A binder for this site on CheD, a probable chemoreceptor glutamine deamidase from Desulfuromonadaceae, has to accommodate mixed chemistry: aromatic and aliphatic side chains, many of them on loops, lie among charged groups and exposed backbone. The binder examined here is a helical minibinder of 63 residues. All structures and effects come from computation, and none is measured experimentally.

Target sequence: MTPLEQLPKIYLKPGELTINEHPAEVATVLGSCVAVTLYSPRHIVGAICHAMLPQGGKRGGFKYVDGALFHMLECFERLGISRDEIEAKLFGGSDMFPVLHPTKVNTVGRQNIAMAQQLLQEEGLVPRVADVGGRQGRKLIFYPHTGEVFLKRLKKTWRDG

Starting binder sequence: MTEEEKEFAVMIFTGLLAQVEQLKGELKLEAAKILAKWAKSVDTPEAQEIYEIAEQIIKELLQ

Modelled complex:
């Protein structure tokens, strides 16, 4: 049994993705970006992405929701993990830019949420948890060996001066 | 700035950069200028990268 303070610690930057078959602690901070977590309790494998933009197509990479999600699902498939055993969760997509008028602009946060929800649904995955939107940042800690996500809302807001 | 403050700033700049990339016209230019100003004020490699991207966007829009 490994105490949580002795787990490998990974900080996940925007545009990064990790898939873990071993115990770890993965931390990330989300504004308008979204994180999707996938977890297989049967195989004890967890994955998390930090996507910045909704759609980039086949070669866009992991800064895009579609590229990151499909890569994680492809990796799970290669590990023999079927869709029906995957637990999905979705976080982030806040509107943190009061200088822009959200009612006149479809914010990237809203687009990321919508794309993630659409793609998960198309892949037969309903998020067990969706903590999205609002105007506050989020700090997440994900444990890929249990699938647990701990979330803290950040009270700080960005102001010019 | 503390490392936590830099992390928070980069989170904000990353989100604004993503938004700028999707905007068009004068709103895109306005947002890119704000992003460049903010990113220049933070001394990290991530903020410097964002600053340079924002400046390139501004240059292209003013051509």
């Amino acid at each position: 049994m490994t105490p949580l303070e002795q787990l490998p610690k990974i900080y996940l930057k925007p545009g990064e993705l990790t898939i873990n078959e071993h115990p770890a602690e993965v931390a990330t901070v989300l504004g308008s970006c979204v994180a999707v977590t996938l977890y297989s309790p049967r195989h004890i494998v967890g994955a998390i992405c930090h996507a910045m933009l909704p759609q980039g197509g086949k070669r866009g990479g992991f800064k895009y929701v579609d590229g990151a999600l499909f890569h994680m699902l492809e990796c799970f498939e290669r590990l023999g993990i079927s869709r029906d055993e995957i637990e999905a969760k979705l976080f982030g997509g806040s509107d943190m830019f009061p200088v822009l008028h959200p009612t006149k602009v479809n914010t990237v946060g809203r687009q990321n949420i919508a794309m993630a929800q659409q793609l998960l649904q198309e892949e037969g995955l309903v998020p067990r948890v969706a903590d999205v939107g609002g105007r506050q940042g989020r700090k997440l800690i994900f444990y890929p060996h249990t699938g647990e996500v701990f979330l803290k809302r950040l009270k700080k807001t960005w102001r010019d001066g | 700035m503390t490392e936590e403050e830099k992390e928070f700033a980069v989170m904000i700049f990353t989100g604004l950069l993503a938004q700028v990339e999707q905007l068009k016209g004068e709103l895109k230019l306005e947002a890119a200028k704000i992003l460049a100003k903010w990113a220049k004020s933070v001394d990290t490699p991530e903020a410097q990268e964002i600053y340079e991207i924002a400046e390139q966007i501004i240059k292209e829009l003013l051509q």

Initially, binder helix 1 supplies most of the interface, with a smaller share from helix 2. Each candidate is made from, and compared with, the parent sequence, meaning the best design so far. Target residues are labelled as such; all others belong to the binder.

The first candidate combines E7F and W38V. In helix 1, E7 hydrogen-bonds to target Y11, touches target V29 and forms a salt bridge with target K139; in helix 2, W38 rests against target W158 and D160. The pair is computed to be strongly unfavorable. No reliable binding pose emerges. Loss of the polar bonds or of the broad indole surface could be responsible, but the two are not separated.

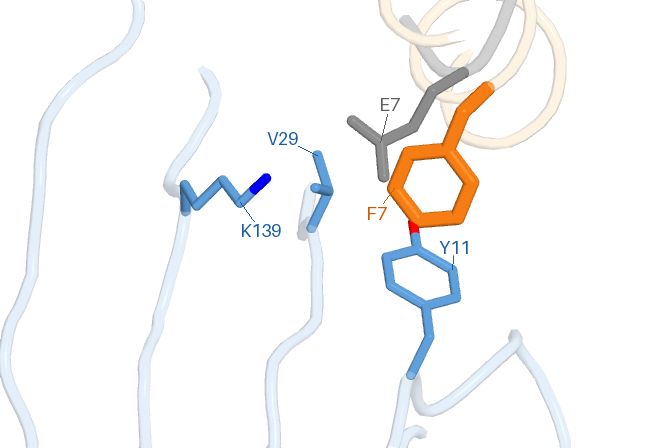
E7F overlaid on the earlier pose near target Y11, V29 and K139, with the old side chain gray, the new one orange and target residues blue. Here and below, any dashes link polar atoms that lie close in one sampled model; a bond that most other predictions lack is treated as absent in the text.

A18F enlarges a helix 1 residue that touches target L53 and V108, while W38F trims the ring beside target W158 and D160. This candidate comes out far behind in the prediction and cannot be placed with confidence. A phenyl ring may not fit where a methyl group sat, although W38F may also contribute.

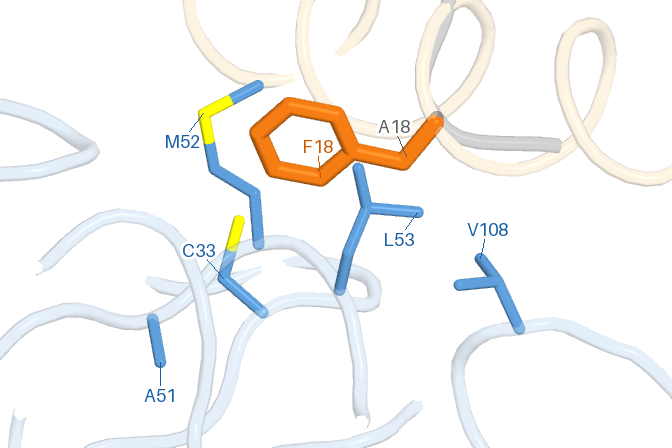
A18F overlaid on the earlier pose near target M52, L53 and V108.

Q19S shortens a helix 1 glutamine that contacts target L100 and V108 and hydrogen-bonds to the latter's backbone. The mutation is computed to be highly unfavorable, and the pose is uncertain. Serine is probably too short to supply both the hydrogen bond and the packing.

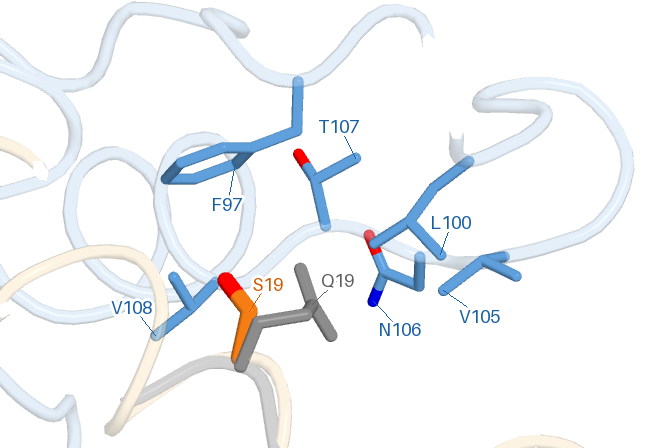
Q19S overlaid on the earlier pose near target L100, T107 and V108.

L16G removes a helix 1 side chain that lies against target F97, and A31Y alters a helix 2 position with no persistent target contact. Together they come out ahead in the prediction and enter the parent sequence. G16 only grazes target F97, whereas Y31 meets target F97, L100 and V105 and hydrogen-bonds to the backbone of target L100. Elsewhere, I12 gains contact with target F97, and E7 loses its hydrogen bond to target Y11. Glycine may leave room for closer packing around this target loop, but neither mutation can be credited alone.

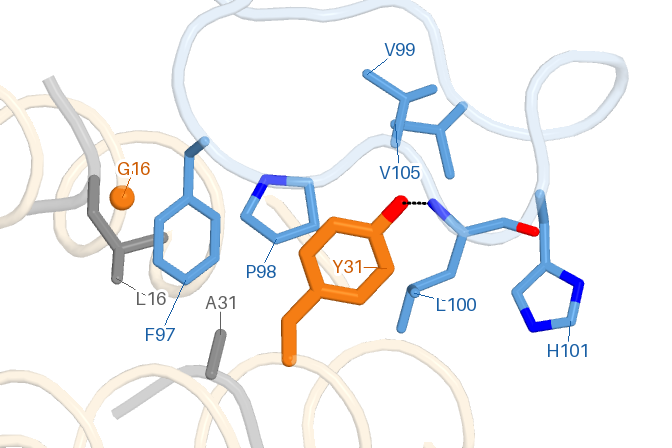
A31Y and L16G with target F97, L100 and V105.

Q19E puts a charge on the glutamine, which now touches target T107 and V108 and still bonds to the latter's backbone. The candidate comes out far behind in the prediction. E19 retains packing and a backbone hydrogen bond with target V108 and adds a salt bridge to target K104, while M11 loses target M96. The local contacts do not readily explain the result; the cost of partly burying a carboxylate is one possibility.

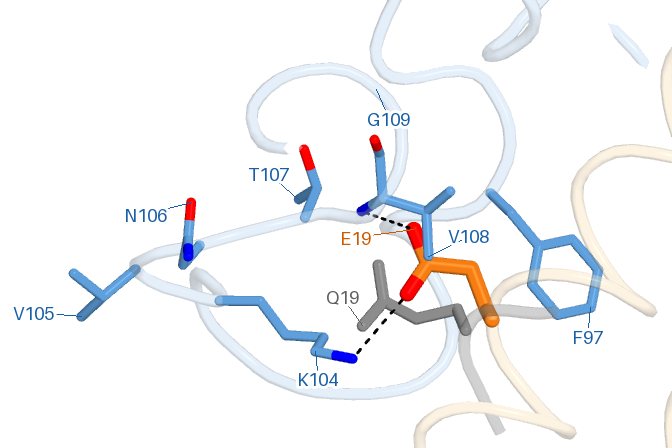
Q19E with target K104, T107 and V108.

In helix 1, M11F replaces a methionine lying along target V29, L30, G31 and M96. This is computed to be strongly unfavorable. F11 keeps target V29, L30 and G31 but loses target M96, and F8 parts from target T157. A rigid ring presumably follows this surface less well than a flexible thioether chain.

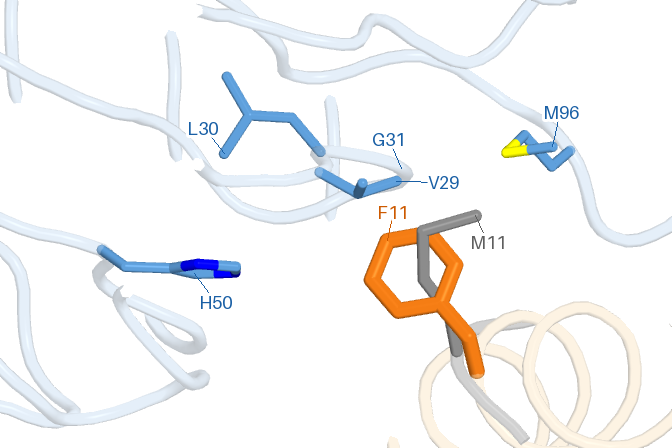
M11F with target V29, L30, G31 and M96.

F8D exchanges a helix 1 ring that contacts target M96, L154, K156 and T157 for a short acid. The mutation is computed to be favorable and is carried forward. The pose shifts, and D8 hydrogen-bonds to target Y11, touches target V29 and forms a salt bridge with target K139. E4 also pairs with that lysine, while M11 leaves target L30, G31 and M96 for target Y11 and K13. The gain plausibly reflects both polar anchoring to the target's strands and the reseating of the helix.

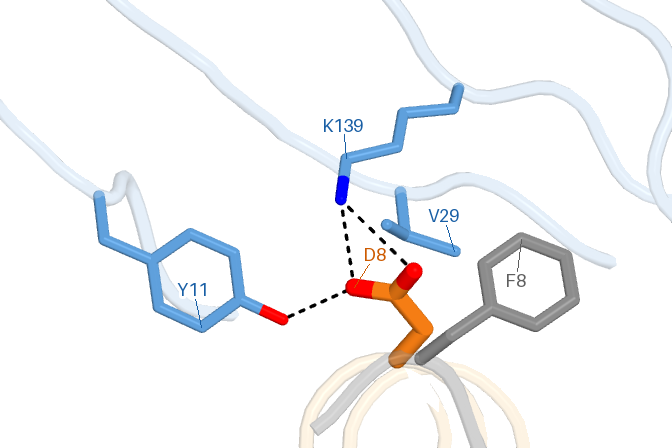
F8D near target Y11, V29 and K139, with the old binder overlaid on the new pose.

D8E lengthens the acid that engages target Y11, V29 and K139, and the accompanying W38F changes a residue now touching target M96, F97, P98 and W158. In the prediction, this candidate comes out far behind. E8 keeps the salt bridge but loses the hydrogen bond to target Y11; F38 gives up target M96 and P98 and gains target R159. Either the longer acid or the smaller ring could spoil the fit.

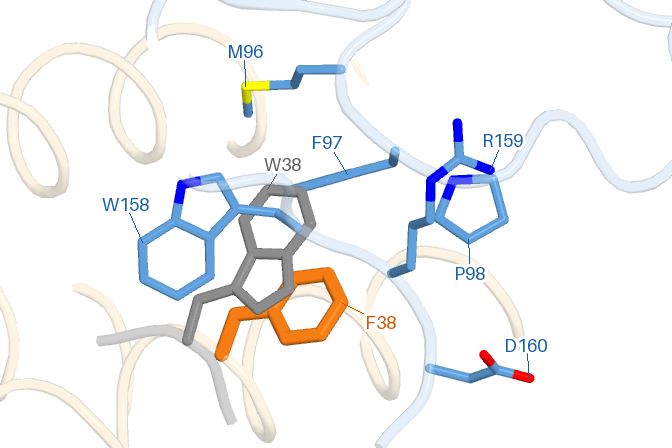
W38F with target M96, F97, P98, W158 and R159.

F13M replaces a helix 1 phenylalanine whose partner is target W158. The change is computed to be highly unfavorable. M13 makes no lasting target contact, and D8 loses its hydrogen bond to target Y11. Contact between the aromatic rings may help hold the whole helix in register.

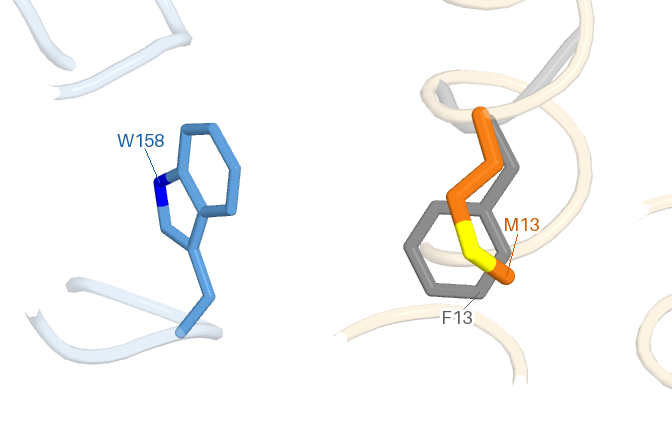
F13M beside target W158.

Y31T places a small, branched side chain at a position where tyrosine, in the current pose, touches only target F97. It comes out ahead in the prediction and joins the parent sequence. T31 contacts target F97 and L100, Q19 gains target L100 and T107, and the G15 backbone hydrogen-bonds to target S32. Although A18 loses target M52 and I34 loses target P98, the smaller residue appears to let the helices settle better against the site.

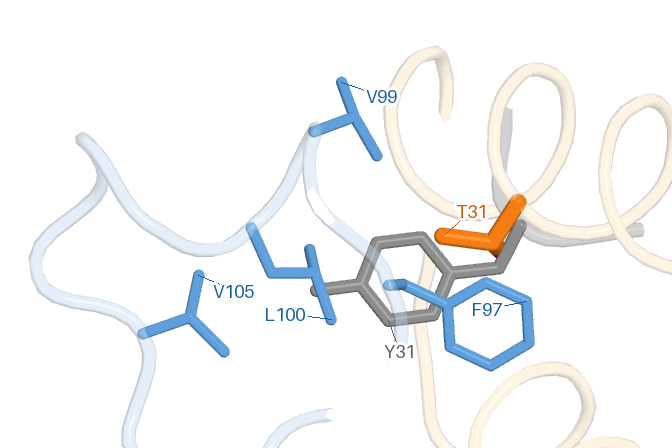
Y31T with target F97, V99, L100 and V105.

Near the start of helix 1, E5D shortens a glutamate that touches target T157. The effect is computed to be about neutral, and the parent sequence is retained. D5 keeps the same contact, suggesting that side-chain length matters little here.

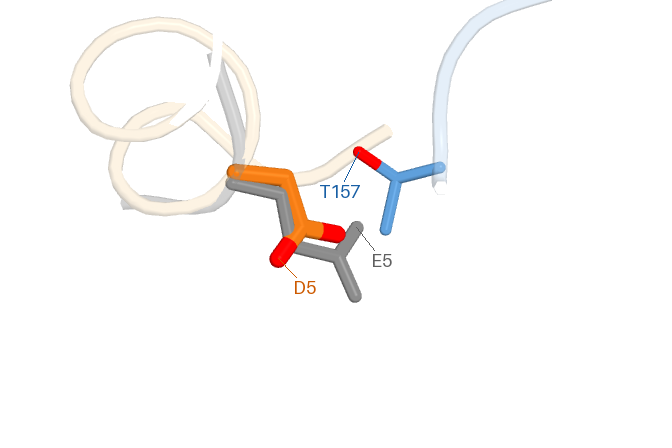
E5D beside target T157.

E5R reverses the charge of that same neighbor of target T157. It comes out roughly level in the prediction and is not adopted. R5 only brushes the threonine, so neither this contact nor the charge seems to contribute much.

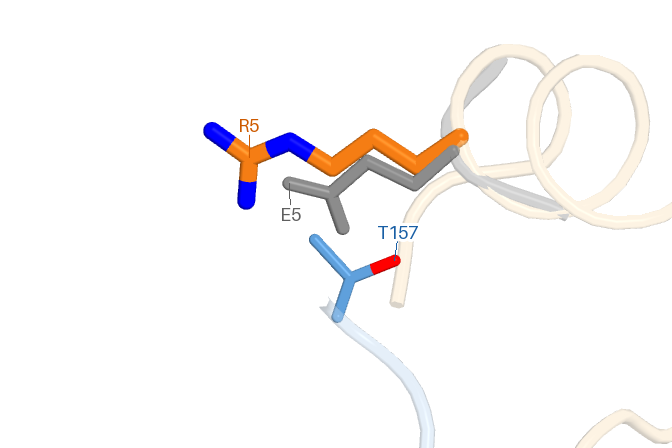
E5R beside target T157.

V20L and T31L enlarge residues on helices 1 and 2; V20 touches target F97, and T31 touches target F97 and L100. The combination is computed to be strongly unfavorable. L20 has no stable target contact, L31 trades target L100 for target V99, and Q19 loses target F97 and T107. Added bulk at either position may disturb the seating of this loop.

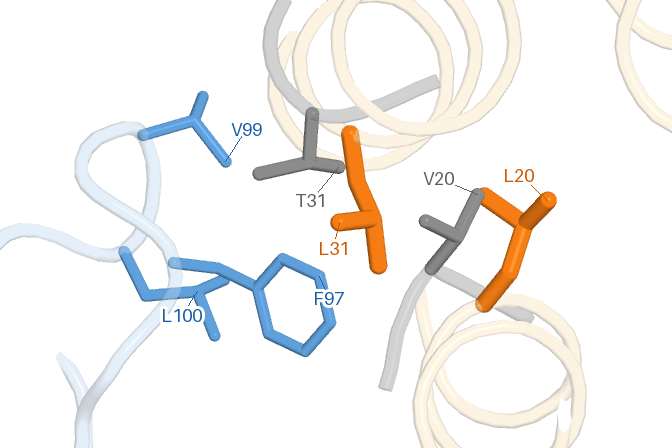
T31L and V20L with target F97, V99 and L100.

W38D substitutes an acid for the indole that contacts target M96, F97, W158 and D160 and hydrogen-bonds to the last of these. The candidate comes out behind in the prediction. D38 forms salt bridges with target K156 and R159 and a hydrogen bond with target W158, but loses target M96 and D160. The backbone hydrogen bonds from D8 to target Y11 and from G15 to target S32 also disappear. The new ion pairs apparently do not make up for these losses.

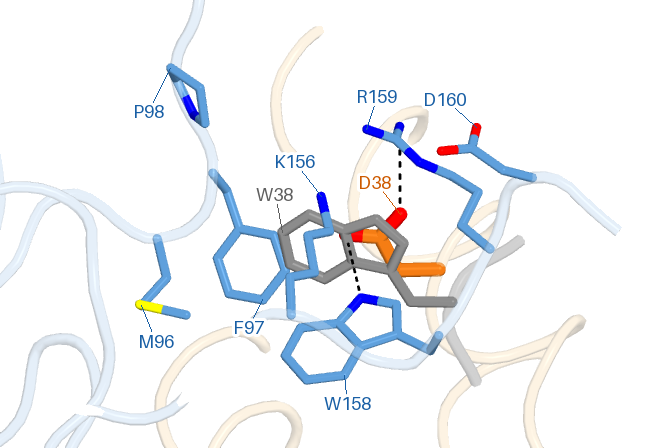
W38D with target M96, K156, W158, R159 and D160.

E7T removes the charge from a residue that now lies against target Y11 and bonds to it through the backbone. The mutation is computed to be essentially neutral, leaving the parent sequence unchanged. T7 preserves both interactions, although D8 loses its own backbone bond to that tyrosine. In this pose, the carboxylate at position 7 seems dispensable.

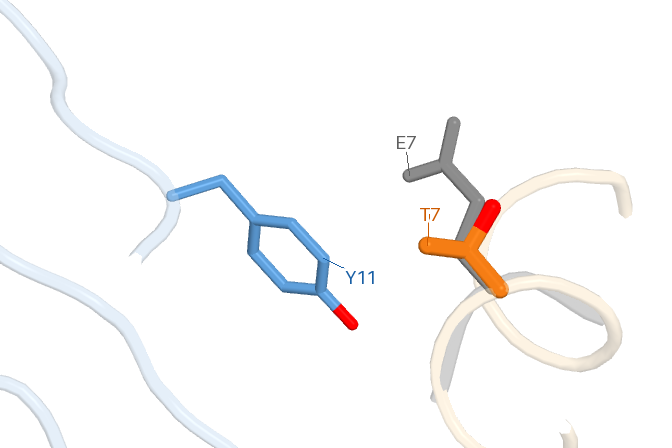
E7T beside target Y11.

G15E adds a side chain to the helix 1 glycine whose backbone bonds to target S32, and W38F alters the tryptophan set against target M96, F97, W158 and D160. The pair comes out far behind in the prediction, with no dependable pose. Glutamate may crowd a close approach to the target. However, every candidate containing W38F fares poorly and none isolates it, so the cause is unresolved.

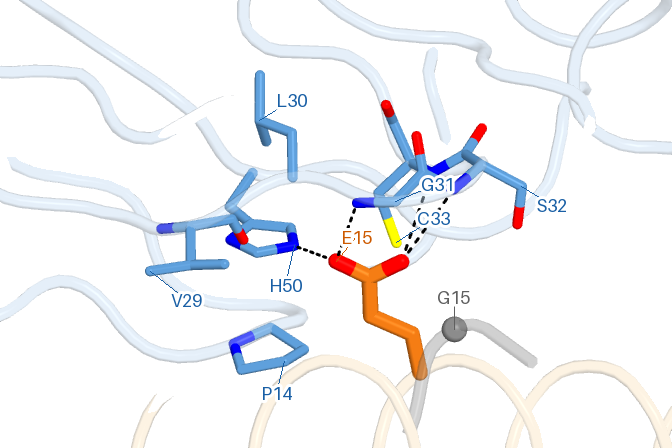
G15E overlaid on the earlier pose near target G31, S32, C33 and H50.

The best design carries F8D, L16G and A31T, the last reached by way of tyrosine. It comes out far ahead of the starting binder in the prediction, and its interface is modelled with confidence.

Final binder sequence: MTEEEKEDAVMIFTGGLAQVEQLKGELKLETAKILAKWAKSVDTPEAQEIYEIAEQIIKELLQ

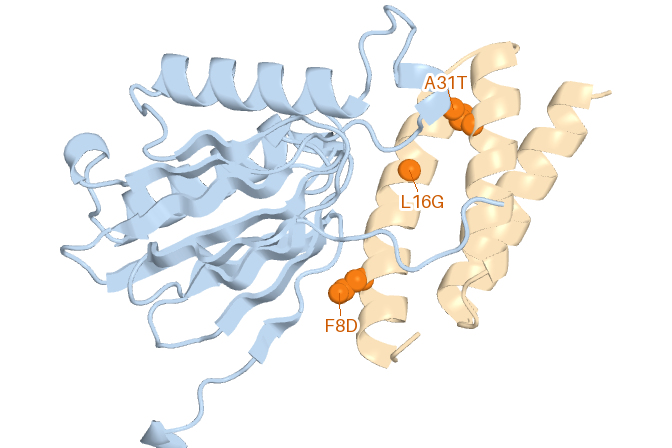
The final complex, with the target pale blue, the binder pale orange and side chains that differ from the start shown as orange spheres.

The predictions favor a binder that joins a polar anchor to closely fitted nonpolar packing. The anchor is a short acid at position 8, engaging target Y11 and K139 with support from E4. Along helix 1, they favor flexible methionine over phenylalanine at 11, an aromatic ring at 13 against target W158, and neutral glutamine at 19 reaching the backbone of target V108. On helix 2, threonine is preferred to tyrosine at 31, beside target F97 and L100, and tryptophan to aspartate at 38, where it spans target M96, F97 and W158. Small residues at 15, 16, 18 and 20 are consistent with the better designs, though the evidence comes only from paired mutations. Position 5 tolerates either charge, and position 7 accepts threonine in the final pose. The predictions argue against adding bulk where the helices approach the target closely, giving up the aromatic contacts with target W158, and gaining a salt bridge at the expense of the well-fitted neutral side chains at 19 and 38.